# Designing a minibinder against the RelE toxin

The binder covers a surface of the addiction module toxin RelE from Sphingobacteriaceae that is made of helices, a short stretch of strand and the loop that follows it. Hydrophobic side chains lie there among charged and polar ones. All structures and effects on binding described here come from computation, not from experiment.

Target sequence: MKKKITIIPFEEHNACNLFSIRIDDDECEMMKFANKLIKDEKRDDLQKIAHQFAKIGEFGAEERFFRPAGKFKDNVWELPRHYIVKSNYRLYCLRYGTSVVILGNGGLKETRTYQEEPELHKFVILLQTIDEKIKQLIIKGKLSIANKQITGKLEFFI

Starting binder, 72 residues: MTEEERERLRKAIEEAREALRRGDPEAIYSEDIFEGFLIWLRNPARSDPLLREFYRLRYKNIKELERQRRRR

The predicted pose of the binder on its target:
């Protein structure tokens, strides 16, 4: 079944603008992630992650803020770095150069079991699918990423 | 935004202003400013004046907090 993806503004900053994703008519993916942390009593970690958004915005989406999450050469990254938060919550996102970040969803990345990650894997695959669609729209001239902005066809199906 | 959300956001704005005035940016971790942040997350519209003002003040406090921590 096709999903409607909407790219929504999130935070504007000097070096990087951040965006979020809405799937169909749901609350945005970043809010879904935030609700998970609130429910798990990780408000402090959520605030530290949000502090990273401000740093990324001020300095640009430099690799030091992230870890690679997707395949080599795709735009899917993980934040924050392990030393930023006490919990193993991780958020997945798309990076386009250092000036645009699209925040996805995330969850608890367990370090001691070999069986979880299916839910995190789904978030990464979703972002990879969105990235492929964005690339297609750019090639067709229907979407542009420049000057910290995403312009053009910001609603699409995948 | 609901009127209830607007009132909570006004309270968060006042606390964020007060934090800047007294040089205490750690106040961004207070419950009222955190509630403002959650309202921002649900309504990231740049055109609403209250959301824009809250965002501006929160960002200023974050920059001041980073500045103070670099001095330590």
């Amino acid at each position: 079944m096709k999903k409607k993806i909407t790219i929504i503004p999130f935070e504007e900053h000097n070096a990087c603008n951040l965006f979020s994703i809405r799937i169909d008519d749901d609350e945005c993916e970043m809010m879904k992630f935030a609700n998970k942390l609130i429910k798990d009593e990780k408000r402090d970690d959520l605030q530290k992650i949000a502090h990273q958004f401000a740093k990324i915005g001020e300095f640009g989406a430099e690799e030091r803020f992230f870890r690679p999450a997707g395949k080599f050469k795709d735009n899917v990254w993980e934040l924050p770095r392990h030393y930023i938060v006490k919990s193993n919550y991780r958020l997945y996102c798309l990076r386009y150069g250092t000036s645009v970040v699209i925040l996805g969803n995330g969850g608890l990345k367990e370090t001691r079991t070999y069986q979880e990650e299916p839910e995190l894997h789904k978030f990464v695959i979703l972002l990879q699918t969105i990235d492929e669609k964005i690339k297609q729209l750019i090639i067709k001239g229907k979407l542009s990423i420049a000057n910290k902005q995403i312009t053009g066809k910001l609603e699409f199906f995948i | 935004m609901t009127e209830e959300e607007r009132e909570r956001l006004r309270k968060a704005i006042e606390e964020a202003r007060e934090a800047l005035r007294r040089g205490d940016p750690e106040a961004i971790y207070s419950e009222d400013i955190f509630e403002g942040f959650l309202i921002w997350l649900r309504n990231p519209a740049r055109s609403d004046p209250l959301l824009r003002e809250f965002y501006r003040l929160r960002y200023k406090n974050i920059k001041e907090l980073e500045r103070q921590r670099r001095r330590r």

Each mutant is made from the best design so far and compared with it. Substitutions are always in the binder.

## The Met31 patch and the Glu11 edge

The first mutant combines Leu41→Gln and Arg42→Leu in helix 3. Leu41 rests on target Phe10 and Met31, and Arg42 also lies against Met31. Under this pair, interaction with the target is predicted to be strongly disfavoured. No reliable bound structure emerges. A polar amide probably suits this greasy patch poorly, though the two substitutions cannot be separated.

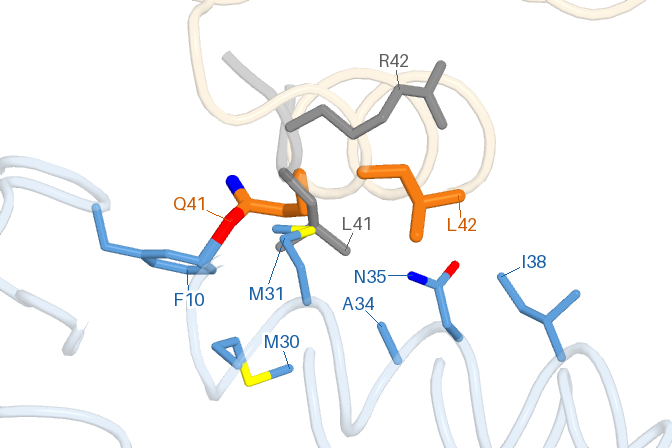
Leu41→Gln and Arg42→Leu near target Phe10, Met31 and Asn35, with old side chains in gray, new ones in orange and target residues in blue. Throughout, dashed lines are the polar contacts of just the one model drawn; some don't hold up in repeat predictions, and the text doesn't count them.

Consider Arg42→Val with Lys63→His, where the arginine lies on target Met31 and the lysine only grazes target Glu58. The pair greatly worsens predicted binding, and the binder's placement is uncertain. Valine may be too short to replace arginine's reach, but the histidine could also be responsible.

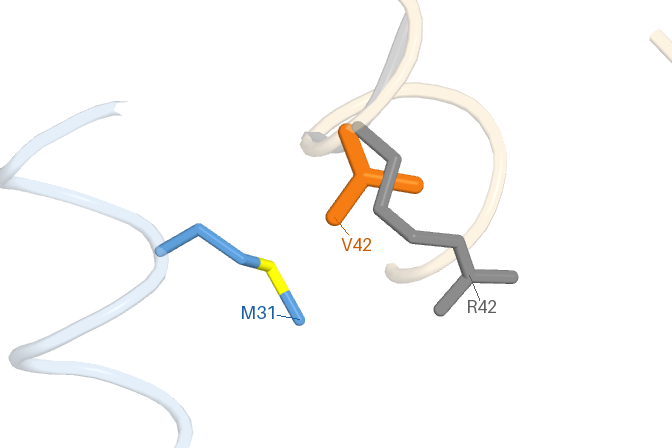
Arg42→Val beside target Met31, with the mutant overlaid on the earlier design's pose.

Next come Ala45→Val and Tyr55→Arg. Ala45, in a loop, has no lasting target contact, while Tyr55, in helix 4, lies against target Glu11 and His13 and hydrogen-bonds to His13 and the Glu12 backbone. For this mutant, predicted binding is higher, and both substitutions are carried forward. Arg55 keeps the backbone bond and forms a salt bridge with Glu11, Val45 stays clear of the target, and binder Leu65 meets target His51. A positive charge at this acidic edge is a plausible cause, though it is not tested alone.

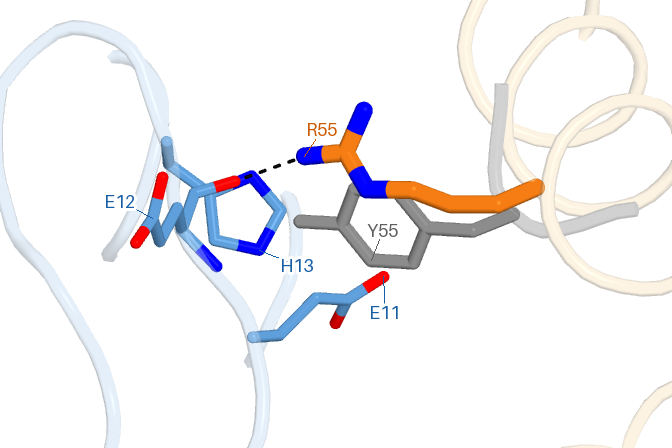
Tyr55→Arg beside target Glu11, Glu12 and His13.

## The helical face around Gln47 and His51

Ile62→Tyr replaces a side chain that sits on target His51 and Ala54. Benchmarked against the best design so far, this mutant ranks lower for predicted binding. The tyrosine touches the same residues, but binder Leu65 loses His51. The ring may disturb nearby packing in this particular background.

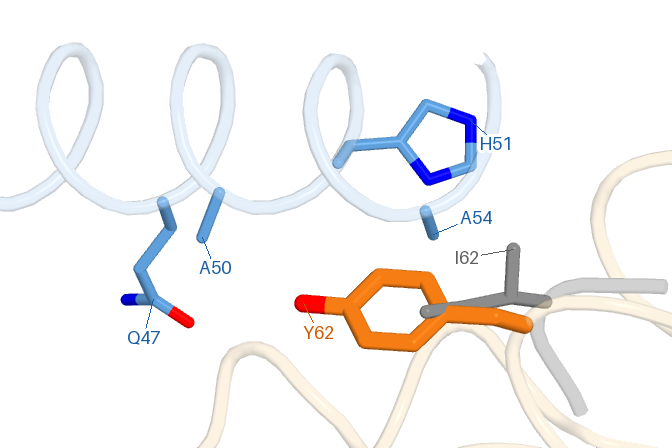
Ile62→Tyr with target Gln47, Ala50, His51 and Ala54.

Trp40→Tyr comes with Glu66→Asp. Trp40 leans on target Glu11, and Glu66 hydrogen-bonds to target His51 and forms a salt bridge with target Lys55. With these substitutions, the modelled interaction is favoured, and both are kept. Tyr40 adds a hydrogen bond to Glu11, while the shorter Asp66 holds His51 but lets go of Lys55. Binder Tyr59 also loses a bond to target Glu58. With contacts both gained and lost, the source of the improvement is unclear.

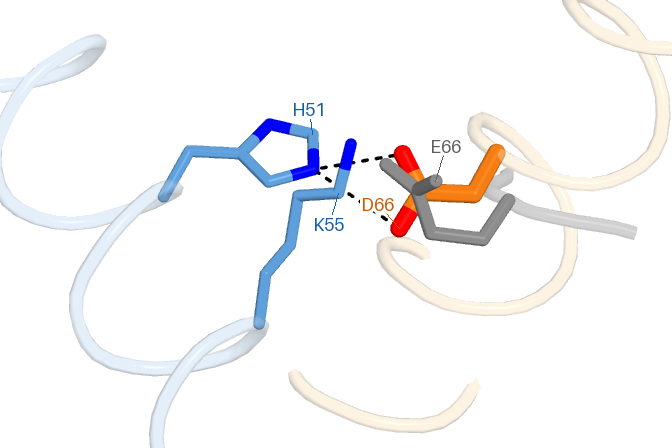
Glu66→Asp beside target His51 and Lys55.

Take Tyr29→Lys, Phe34→Trp, Arg42→Phe and Tyr59→Lys together. On the target, Tyr29 touches Gln47 and bonds to His51, Phe34 covers Arg43, Leu46 and Gln47, and Arg42 skims Met31. Tyr59 bonds to Glu11 and His13 and rests on Ala54. The combination sharply worsens computed binding. Trp34 keeps the same partners and Phe42 lies on Met31 and Asn35, but Lys29 makes only a backbone hydrogen bond with Arg43, and Lys59 merely brushes target Asn14. Binder Arg55 loses its salt bridge too. Dismantling the network around Tyr59 is a likely contributor.

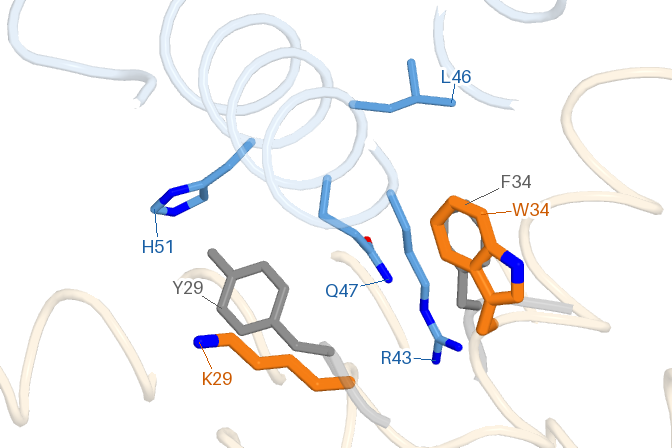
Phe34→Trp and Tyr29→Lys with target Arg43, Leu46, Gln47 and His51.

## Phe10 and the neighbouring hydrophobic surface

Leu41→Ile alters the branching of the side chain on target Phe10 and Met31. Predicted binding is about steady, and leucine stays. Isoleucine keeps both contacts, suggesting that the patch accepts either shape at this size.

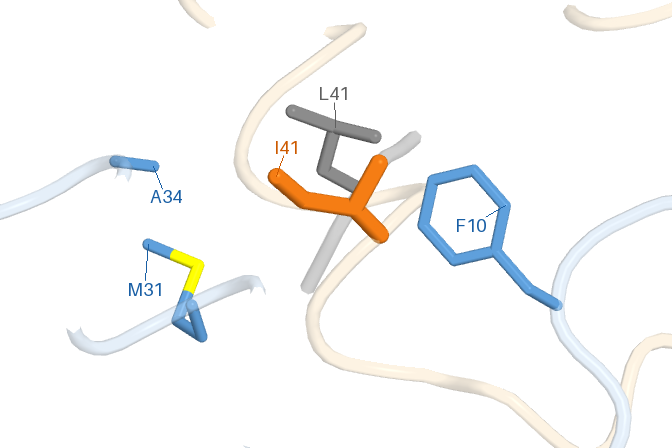
Leu41→Ile with target Phe10, Met31 and Ala34.

Pro44→Ala changes a loop residue that scarcely reaches target Pro9. Against the best design so far, the mutant ranks lower for modelled binding. Ala44 now touches target Phe10 and binder Val45 reaches target Ile8, but binder Tyr40 and Arg55 lose their polar links to Glu11, and binder Arg46 loses its bond to the Phe10 backbone. Proline's rigidity probably holds the loop in a shape that supports these interactions.

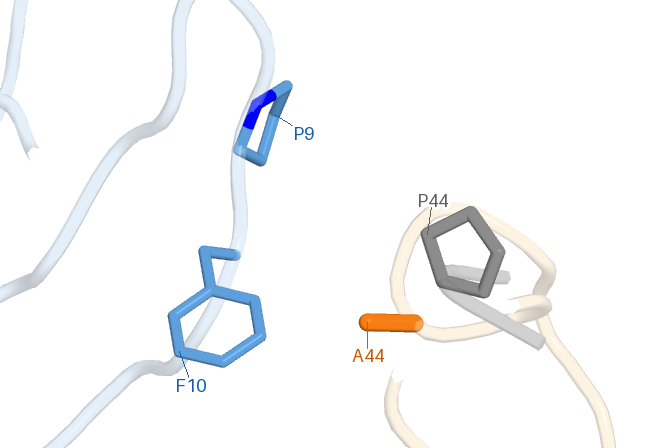
Pro44→Ala beside target Pro9 and Phe10.

Ile28→Lys and Leu41→Met replace one residue at the fringe of target Gln47 and another on Phe10 and Met31. Under this mutant, interaction is expected to be disfavoured. Lys28 remains marginal and Met41 extends to target Met30, yet binder Tyr29 and Asp66 lose their bonds to His51, and Tyr59 leaves Ala54. These distant losses suggest a shift of the binder that cannot be assigned to either substitution.

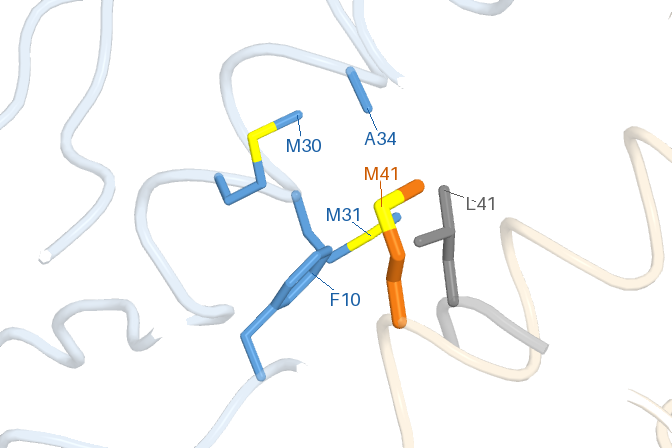
Leu41→Met with target Phe10, Met30, Met31 and Ala34.

Consider Phe34→Asn, Leu41→Gln, Arg58→Tyr and Tyr59→Gln. Phe34 covers target Arg43, Leu46 and Gln47, Leu41 covers Phe10 and Met31, Arg58 grazes Ala50 and His51, and Tyr59 spans Glu11, His13 and Ala54. Together these changes severely worsen predicted binding, leaving no trustworthy model of the complex. Trading rings and a leucine for small polar amides probably removes too much packing surface.

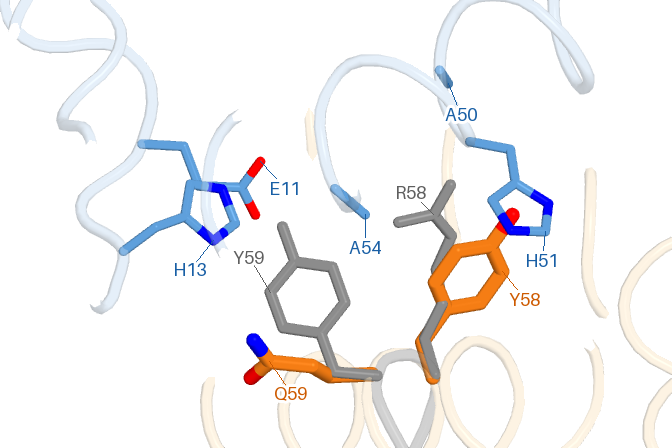
Tyr59→Gln and Arg58→Tyr near target Glu11, His13, Ala50, His51 and Ala54, with the mutant overlaid on the earlier design's pose.

Leu38→Ile concerns the binder residue facing the target's own Ile38. Computed binding is essentially steady, and the substitution is not adopted here. The contact persists, so either aliphatic side chain seems adequate.

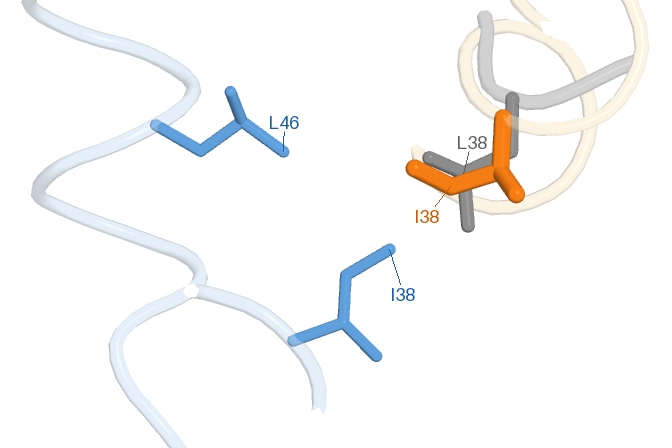
Binder Leu38→Ile with target Ile38 and Leu46.

The next mutant carries Leu41→Pro, Pro44→Ala, Arg58→Lys and Leu65→Met. Leu41 sits on target Phe10 and Met31, while Pro44 lightly touches Pro9, Arg58 is near Ala50 and His51, and Leu65 is near His51. Compared with the best design so far, it ranks far lower for predicted binding. No dependable pose is found. Proline is likely to distort helix 3 at the hydrophobic patch, and Pro44→Ala is already unfavourable alone.

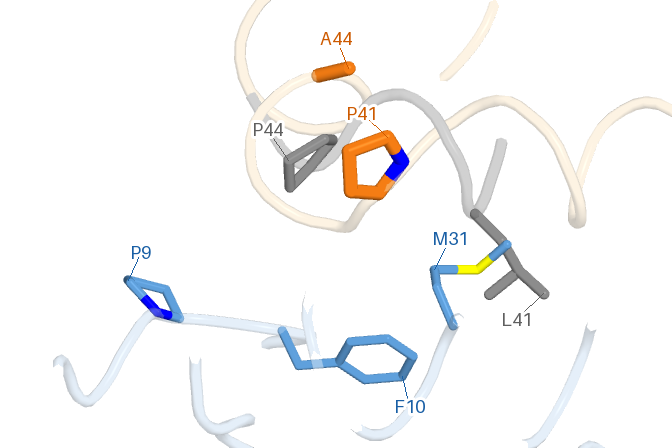
Leu41→Pro and Pro44→Ala near target Pro9, Phe10 and Met31, with the mutant overlaid on the earlier design's pose.

## From Gln47 to Lys55, and the binder's helix 4

Phe37→Leu, Leu38→Ile, Ile62→Tyr and Lys63→Glu arrive together. On the target, Phe37 touches Ala50, Leu38 touches Ile38, Ile62 rests on His51 and Ala54, and Lys63 just reaches Glu58. Under this mutant, the modelled interaction is strongly favoured, and all four are carried forward. Leu37 spans Gln47 and Ala50, Ile38 keeps its partner, and Tyr62 moves onto Gln47, Lys48 and His51. Glu63 bonds to His51 and forms a salt bridge with Lys55, although binder Arg55 loses its bridge to Glu11. Since Tyr62 alone is unfavourable and Ile38 alone is neutral, context evidently matters. The smaller Leu37 may make room for the tyrosine, and the charge reversal may help.

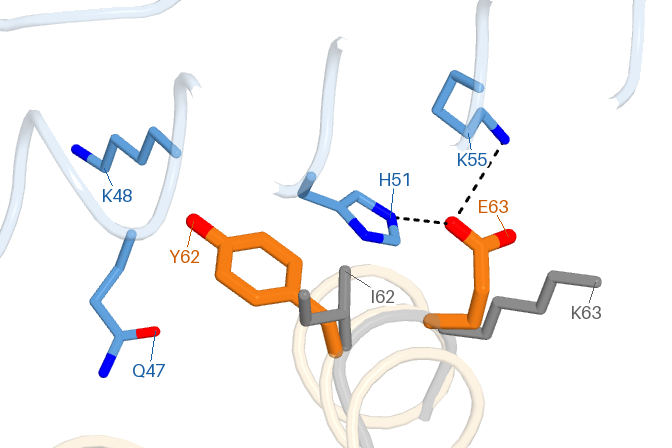
Ile62→Tyr and Lys63→Glu with target Gln47, Lys48, His51 and Lys55, the old binder overlaid on the new pose.

Now take Tyr29→Asn and Tyr40→Phe, where Tyr29 lies on target Asp44 and Tyr40 packs against and bonds to Glu11. The pair leaves predicted binding about where it is and is not kept. Asn29 bonds to Gln47, while Phe40 retains only the packing, and binder Arg46 loses Phe10. Gains and losses may cancel, or the tyrosine hydroxyls may matter little.

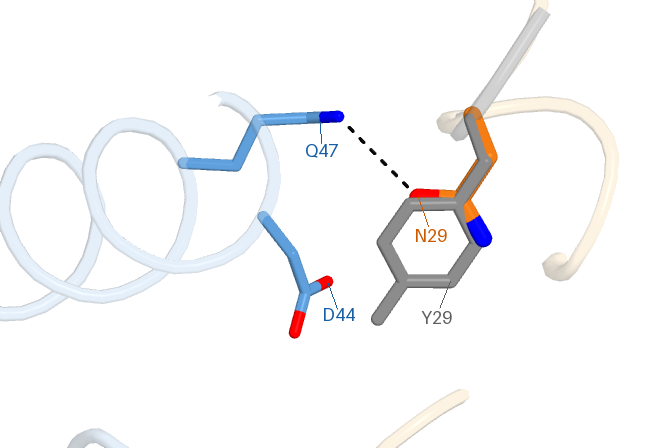
Tyr29→Asn beside target Asp44 and Gln47.

Glu64→Leu changes a helix 4 residue with no persistent target contact. For this mutant, computed binding is higher, and the leucine is retained. Leu64 also stays off the target. Elsewhere, binder Ile28 packs against Gln47, Tyr29 reaches Lys48 and Arg58 forms a salt bridge with Glu11, while other packing contacts lapse. The effect appears indirect, perhaps through the stability or placement of the helix.

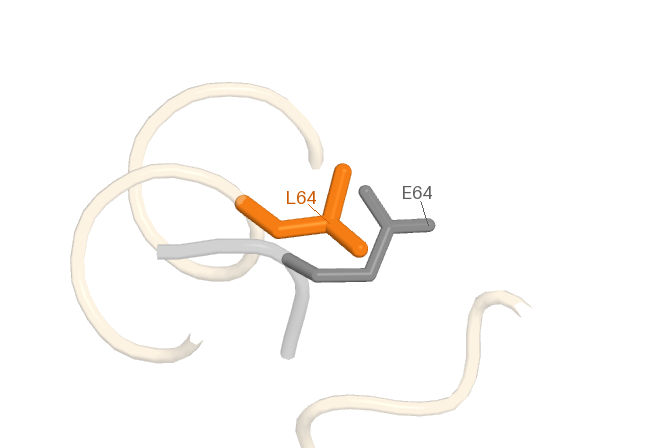
Glu64→Leu, with no target residue near enough to be drawn.

Arg58→Glu and Tyr62→Phe replace the arginine paired with target Glu11 and the tyrosine that bonds to Gln47 and lies across Ala50, His51 and Ala54. Benchmarked against the best design so far, the mutant ranks about equally for predicted binding and is not adopted. Glu58 of the binder hardly meets the target, and Phe62 packs on Gln47, Lys48 and His51. Binder Arg55 takes over the salt bridge to Glu11, which may compensate.

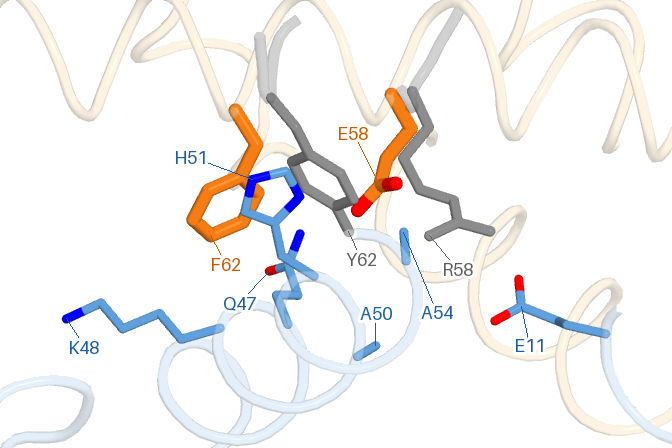
Tyr62→Phe and Arg58→Glu with target Glu11, Gln47, Lys48, Ala50, His51 and Ala54.

## The assembled interface

The best design overall is the Glu64→Leu mutant, which also carries Phe37→Leu, Leu38→Ile, Trp40→Tyr, Ala45→Val, Tyr55→Arg, Ile62→Tyr, Lys63→Glu and Glu66→Asp. It is predicted to bind far better than the starting design, with a confidently modelled interface.

Final binder: MTEEERERLRKAIEEAREALRRGDPEAIYSEDIFEGLIIYLRNPVRSDPLLREFRRLRYKNYELLDRQRRRR

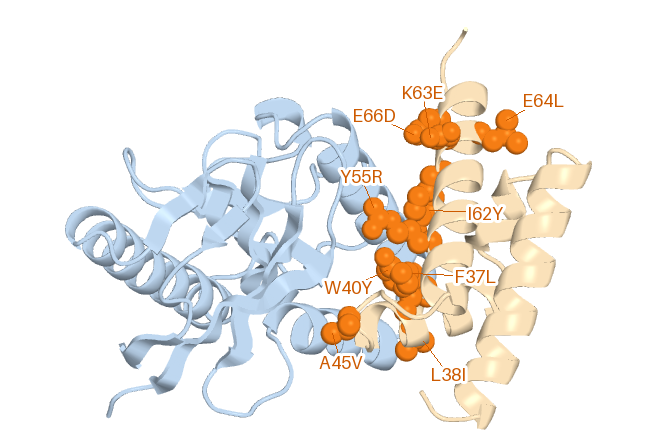
The final complex, with the target in pale blue, the binder in pale orange and side chains that differ from the start as orange spheres.

The predictions favour a hydrophobic centre on helix 3. Binder Phe34 covers target Ile38, Arg43 and Leu46, Leu37 meets Gln47 and Ala50, and leucine or isoleucine serves at both 38 and 41, the latter against Phe10. Beside them, binder Glu31 pairs with target Arg43, and Arg42 reaches Met31 and Asn35.

At the target's Glu11 to His13 edge, the models favour hydrogen-bond donors and positive charge: Tyr59, and an arginine at 55 or 58 within reach of Glu11, with an aromatic ring at 40. On the helical face, they favour a ring at 62 over Gln47 and His51, but only in company with the changes at 37, 38 and 63. An acidic side chain suits target His51 and Lys55. Asp66 fills that role in the final model, where Glu63 instead lies near the like-charged target Glu58.

The predictions argue against replacing Pro44 with alanine. They also warn against glutamine or proline at 41 and against removing Arg42 or Tyr59, although those changes are seen only in combination with others.